Scientist: The target is large ribosomal subunit protein uL24.

Target sequence: MLRIRKNDQVMVMAGKNKGKTGKIVRVLPKAGKAVVENINVMKKAVKKSDTYPQGGYVELEKPLSLSNLMLVDKKLNQPTRFTVKVLEDGGKIRIAKKSGETL

Starting minibinder: GKLTKEEVKILEKIVEKFLPGIDIDFIMDVLLEIVEEFVDGDDDDEDAMTVEDLAENMMYYMKKFPGHSKDSKEIRKELKEFFKELKARQ

In silico complex, binder last:
Amino acid sequence: MLRIRKNDQVMVMAGKNKGKTGKIVRVLPKAGKAVVENINVMKKAVKKSDTYPQGGYVELEKPLSLSNLMLVDKKLNQPTRFTVKVLEDGGKIRIAKKSGETL
Amino acid sequence: GKLTKEEVKILEKIVEKFLPGIDIDFIMDVLLEIVEEFVDGDDDDEDAMTVEDLAENMMYYMKKFPGHSKDSKEIRKELKEFFKELKARQ
Repeated sequence: MLRIRKNDQVMVMAGKNKGKTGKIVRVLPKAGKAVVENINVMKKAVKKSDTYPQGGYVELEKPLSLSNLMLVDKKLNQPTRFTVKVLEDGGKIRIAKKSGETL
Repeated sequence: GKLTKEEVKILEKIVEKFLPGIDIDFIMDVLLEIVEEFVDGDDDDEDAMTVEDLAENMMYYMKKFPGHSKDSKEIRKELKEFFKELKARQ
């Protein structure tokens, strides 16, 4: 089970995207990276053509390092560390350190 | 694992079918990083990207282009066949 998963709200803690928050679209565990919606965006001008007559810009999120991400505590709206609690049925939940909220 | 030059060309041809008349060099850099994650995945790992996951991730990026092909089902099938062959060579 991954510590950070698809759909988690995260904040970027370092680099040019520091302080930005967004939702995880995909985790790339072997690369140690994740794609975060609207973060680490590359913009490219697309020429007008018969197949793309409007032209304009396309925006793509590049993967960024998991080591630079922290989960966001929804109650406090702050990045948080968490602990993992193992339930009696063997299930696992993540508990925010400061608020005690389930993440 | 990196794809060979031959494998990259095959993927480019499939992407060009979905994005006809569009300069794909920009998107290929992002797509290749994701495909390499899939190639490096371990079949024993429950968190490893499946062929279906990879196809979904590819379509996520390619559908950002409004001029994309309407034949997405056939192209998705072609992608999945290519991805299965990539994994089998490992």

All structures and binding changes here come from computation, not measurement.

What does V30I, in the binder's second helix, do?

Colleague: It is predicted to be beneficial and becomes the running best. Val30 only grazes target Glu61 and Lys62, whereas isoleucine rests against target Leu60 and Lys62, its extra carbon probably filling a gap.

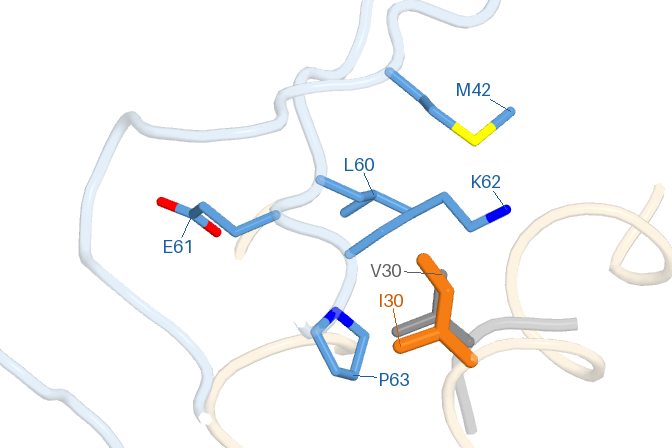
V30I, with the old side chain gray, the new orange, and target Met42 and Leu60 through Pro63 blue. The close-ups each come from a single predicted structure, whose polar contacts are dashed; the description keeps to bonds found in a majority of the models.

Scientist: What about I30R, with N57L and K64H in the third helix?

Colleague: The combination is predicted to be neutral, so Ile30 stays. Arg30 contacts target Lys62 and Pro63 but brings like charges together. Leu57 still touches target Arg26 without asparagine's hydrogen bond, and His64 trades a salt bridge to target Glu61 for a hydrogen bond. New packing elsewhere may compensate.

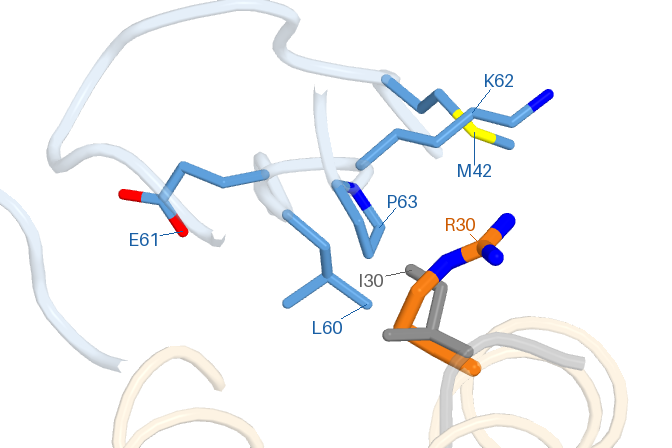
I30R beside target Met42 and Leu60 through Pro63.

Scientist: And the loop swaps G41Q and D42Q, plus K64I?

Colleague: The calculation strongly disfavors them and yields no reliable binding mode. Gly41 and Asp42 only skim target Lys30, so losing Lys64's salt bridge to target Glu61 is a plausible cause, though this variant cannot isolate it.

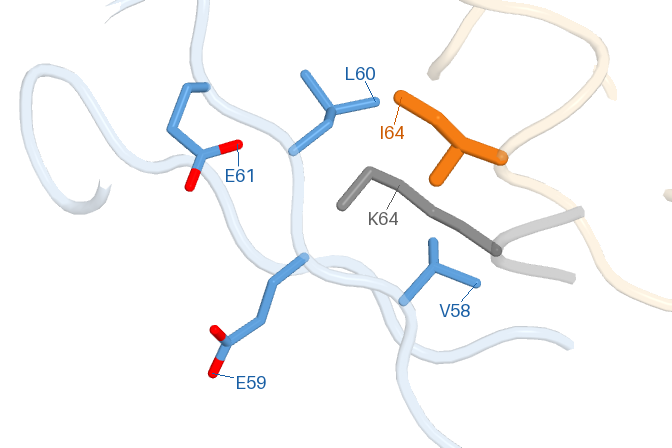
K64I beside target Val58 through Glu61.

Scientist: How does I30K fare alone?

Colleague: It is predicted to be highly deleterious, leaving the binder's placement uncertain. Lysine puts a positive charge where isoleucine meets target Leu60 and Lys62. Repulsion may contribute, but arginine is tolerated here alongside other swaps, so charge is an incomplete explanation.

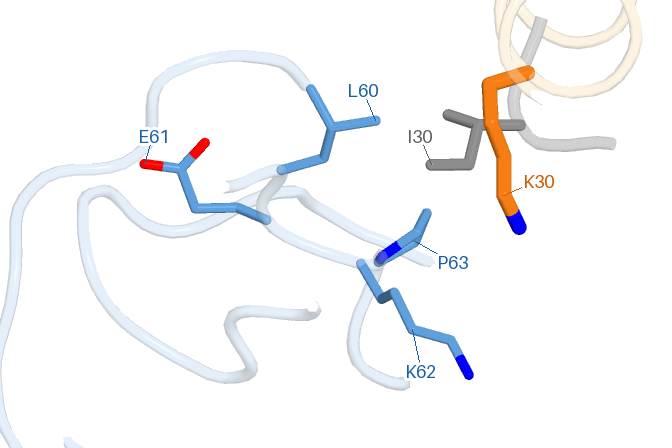
I30K beside target Leu60 through Pro63.

Scientist: What happens with L19N, D42S and D47E, all in loops?

Colleague: That variant is disfavored. Neither Asn19 nor Ser42 steadily engages the target. Glu47 still touches target Met1 and Leu2 but loses Asp47's hydrogen bonds to their backbone, perhaps because it is too long. The other swaps may share responsibility.

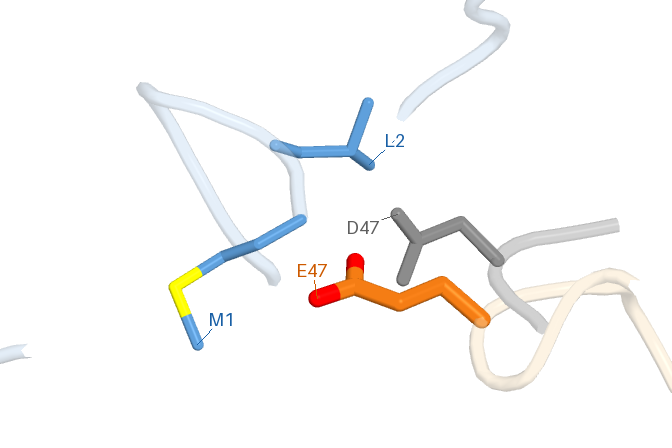
D47E beside target Met1 and Leu2.

Scientist: Suppose D47E comes with E37R in the second helix and F65W in a loop?

Colleague: Together they are strongly disfavored, with no dependable model of the complex. Glu37 lies along target Leu28, Pro29 and Lys30 and hydrogen-bonds to the backbone of target Lys30 and Ala31. Arginine's side chain cannot accept such bonds, though its effect is entangled with the others.

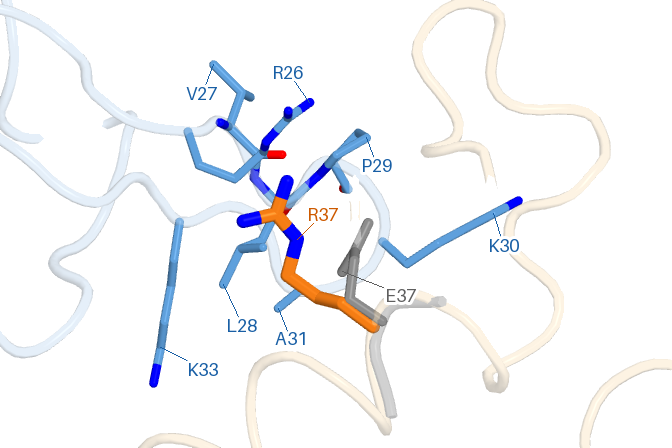
E37R overlaid on the earlier design's pose, near target Arg26 through Ala31 and Lys33.

Scientist: What of P20R and G67A in loops, with I34V in the second helix?

Colleague: The predicted effect is severely deleterious, and no trustworthy arrangement emerges. In the running best, Pro20's backbone hydrogen-bonds to target Tyr52, Ile34 meets target Leu28, and Gly67 brushes target Thr51 and Tyr52. Altered loop shape or reduced packing could be responsible.

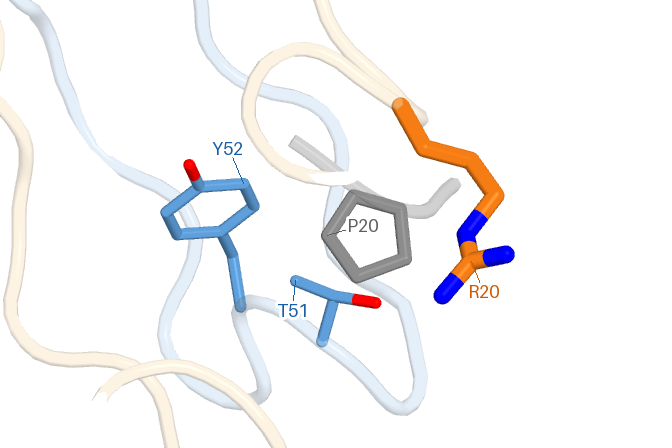
P20R beside target Thr51 and Tyr52.

Scientist: And E37S by itself?

Colleague: It is heavily disfavored, and the calculation cannot place the binder reliably. Short, uncharged serine probably cannot replace the carboxylate's hold on the target backbone at Lys30 and Ala31.

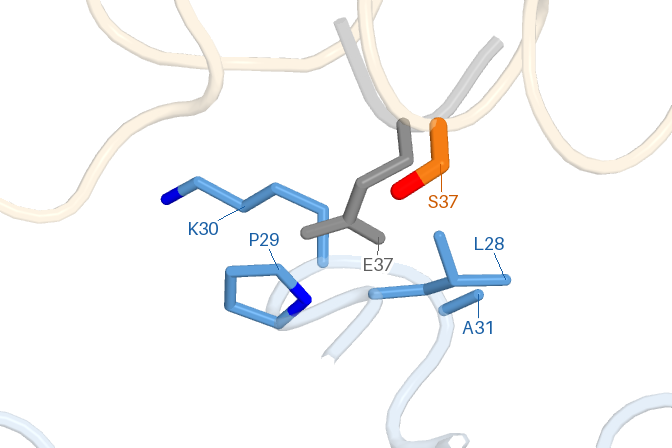
E37S beside target Leu28 through Ala31.

Scientist: What does F65L do?

Colleague: It is predicted to be deleterious. Phe65 spans target Val58 and Leu60, while leucine reaches only Val58, suggesting that a ring covers this hydrophobic strand surface better.

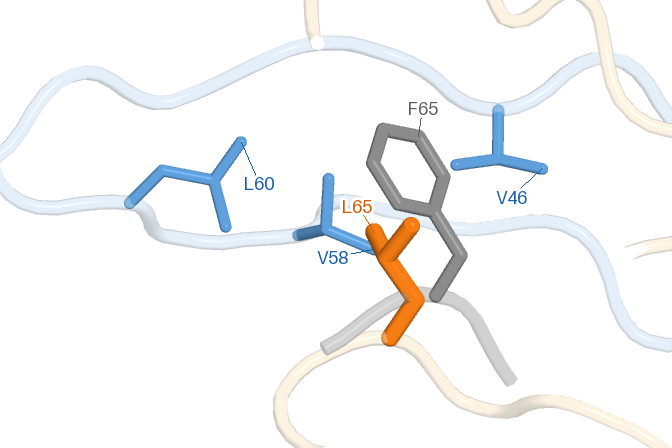
F65L beside target Val46, Val58 and Leu60.

Scientist: How about E37D?

Colleague: The calculation favors it, and it joins V30I in the running best. Aspartate gives up contact with target Pro29 but keeps Leu28 and the backbone hydrogen bonds at Lys30 and Ala31. The shorter acid may hold this target loop with less flexibility to lose.

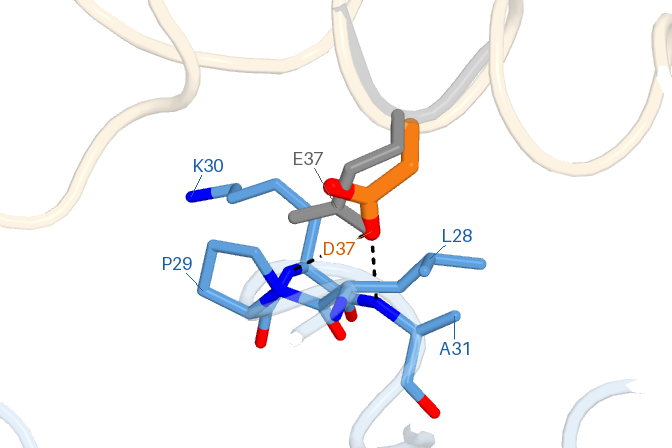
E37D beside target Leu28 through Ala31.

Scientist: And the loop swap I22R?

Colleague: That one is disfavored. Ile22 leans against target Tyr52, whereas arginine meets target Val46 instead. A hydrophobic side chain against the aromatic ring seems the more useful contact.

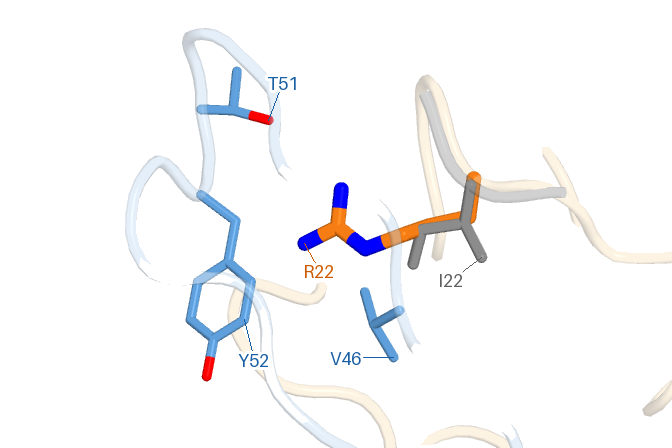
I22R beside target Val46, Thr51 and Tyr52.

Scientist: What comes of K64Y?

Colleague: A large deleterious effect is predicted, with the binding mode unresolved. Lys64 lies against target Leu60 and pairs with target Glu61. Tyrosine removes the charge and adds bulk, perhaps fitting less readily than the smaller histidine tolerated in an earlier combination.

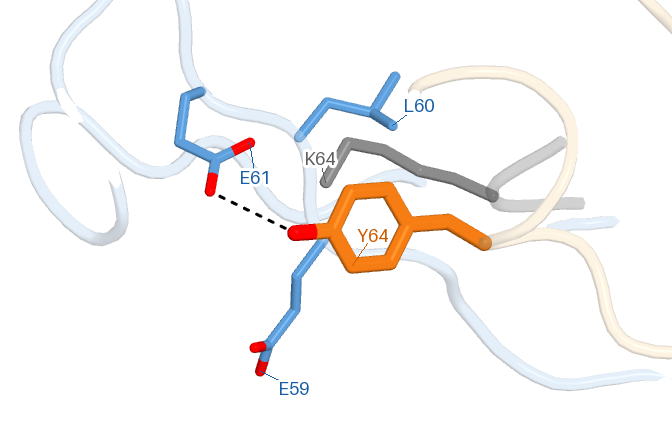
K64Y beside target Glu59, Leu60 and Glu61.

Scientist: And D47L?

Colleague: It is strongly disfavored. Leucine's side chain cannot make Asp47's hydrogen bonds to the backbone of target Met1 and Leu2, and it finds no lasting contact. The binder shifts, pulling its Ile22 off target Tyr52 and its Ile27 off target Leu60, which suggests that Asp47 is an anchor.

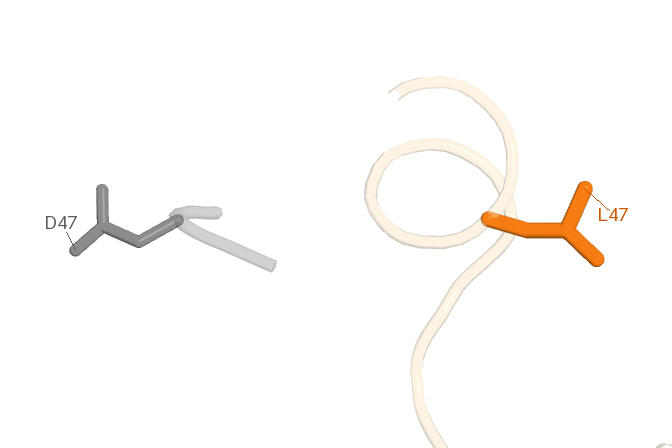
D47L with the old binder overlaid on the new pose and no target residue near enough to draw.

Scientist: What about D40N, in the second helix?

Colleague: The calculation is essentially indifferent, so Asp40 stays. Acid and amide both rest against target Lys30, so the charge appears dispensable.

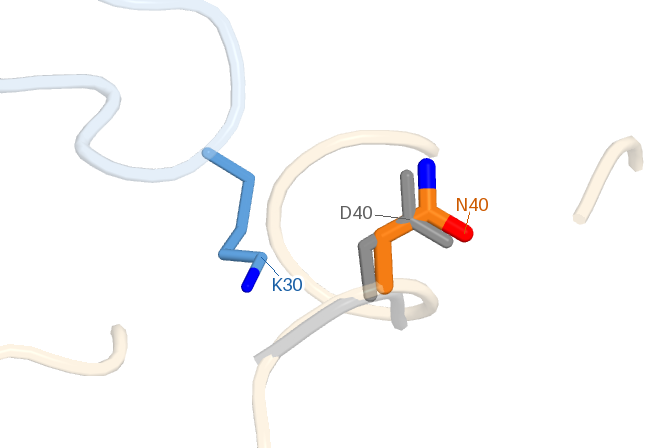
D40N beside target Lys30.

Scientist: How does D37F fare?

Colleague: It is predicted to be very deleterious, and no credible complex emerges. The ring cannot reproduce aspartate's hydrogen bonds to target Lys30 and Ala31, and it may crowd that loop.

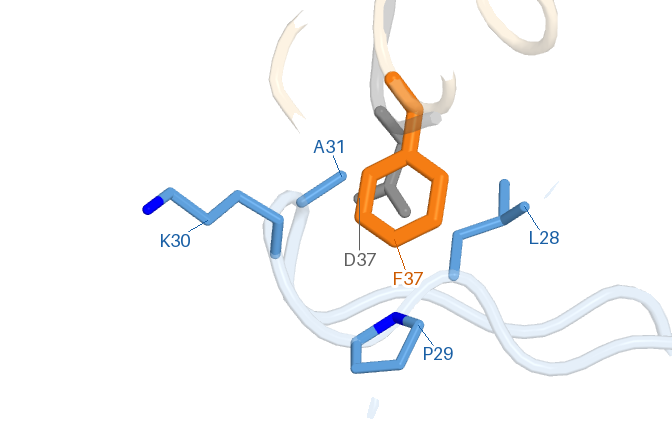
D37F beside target Leu28 through Ala31.

Scientist: And Y61F, in the third helix?

Colleague: This swap is favored and enters the running best. Phenylalanine keeps tyrosine's packing against target Val35, Leu60 and Glu61 while dropping the hydrogen bond to that glutamate's backbone. Perhaps burying the hydroxyl costs more than the bond repays. Target Arg26 also gains a hydrogen bond with binder Asn57 and loses a salt bridge with binder Asp53, so the cause is uncertain.

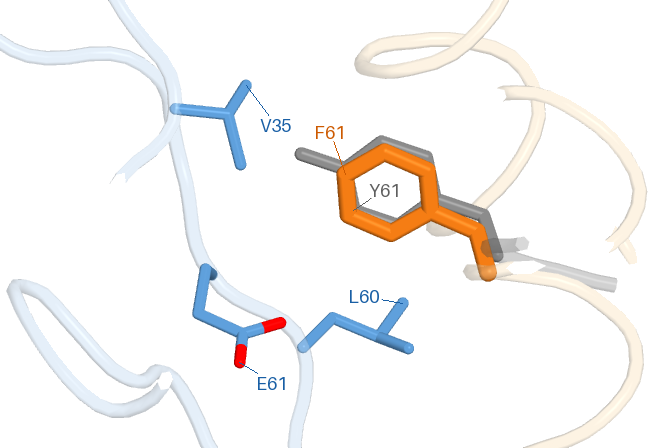
Y61F beside target Val35, Leu60 and Glu61.

Scientist: What about D53E in that helix, with the loop swaps F65Y and S69P?

Colleague: The set is predicted to be beneficial, and all three carry forward. Glu53 only brushes target Arg26, Pro69 has no stable target contact, and Tyr65 keeps target Val46 and Val58 but loses Leu60. Binder Asp23 gains a salt bridge to target Lys44, which may help, but the contacts single out no swap.

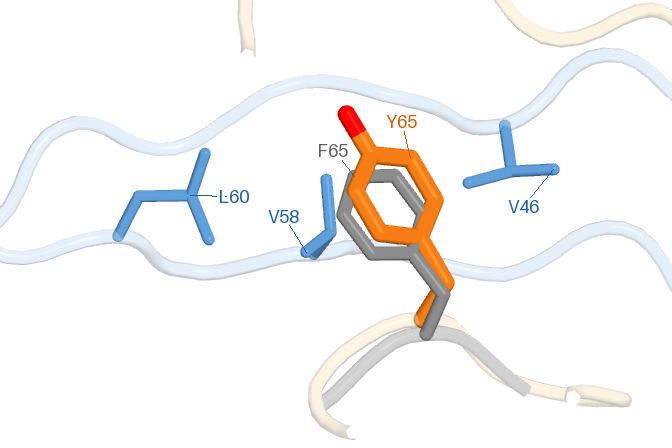
F65Y beside target Val46, Val58 and Leu60.

Scientist: And M49Y, in a loop?

Colleague: It comes out neutral in the calculation, so Met49 stays. Tyrosine keeps methionine's contact with target Arg26 and adds packing and a backbone hydrogen bond at target Val27. The contacts do not explain why this brings no gain.

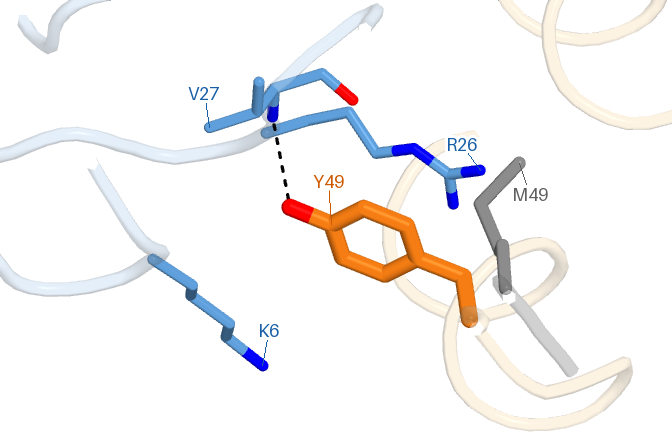
M49Y beside target Lys6, Arg26 and Val27.

Scientist: Which design is best overall?

Colleague: The one carrying V30I, E37D, D53E, Y61F, F65Y and S69P. It is strongly favored over the start, and its interface is predicted with confidence.

Final sequence: GKLTKEEVKILEKIVEKFLPGIDIDFIMDILLEIVEDFVDGDDDDEDAMTVEELAENMMYFMKKYPGHPKDSKEIRKELKEFFKELKARQ

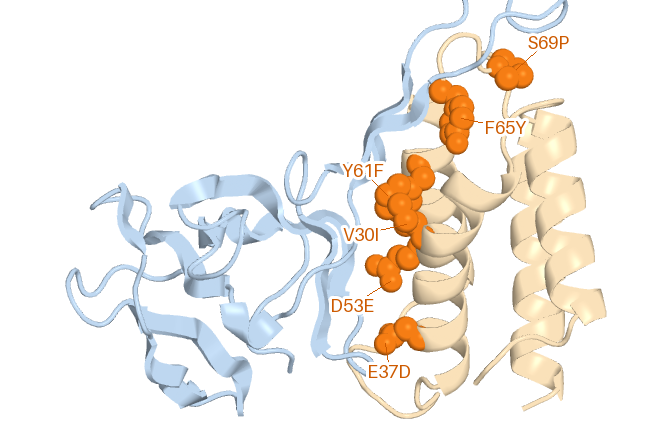
The final complex, with the target pale blue, the binder pale orange and side chains that differ from the start as orange spheres.

Scientist: So what does this target want from a binder?

Colleague: The predictions favor a hydrophobic center around target Leu60, formed by binder Phe26, Ile27, Ile30 and Phe61. Nearby, they prefer an aromatic ring at binder position 65 against target Val46 and Val58, and isoleucine at 22 against target Tyr52.

They also favor polar anchors: binder Asp37 for the target backbone at Lys30 and Ala31, binder Asp47 for the target's N-terminal backbone, and binder Lys64 for target Glu61. Binder positions 40 and 49 appear more forgiving.

The swaps to avoid, each disfavored alone, put lysine at binder position 30, serine or phenylalanine at 37, leucine at 47 or tyrosine at 64, and, less severely, arginine at 22 or leucine at 65.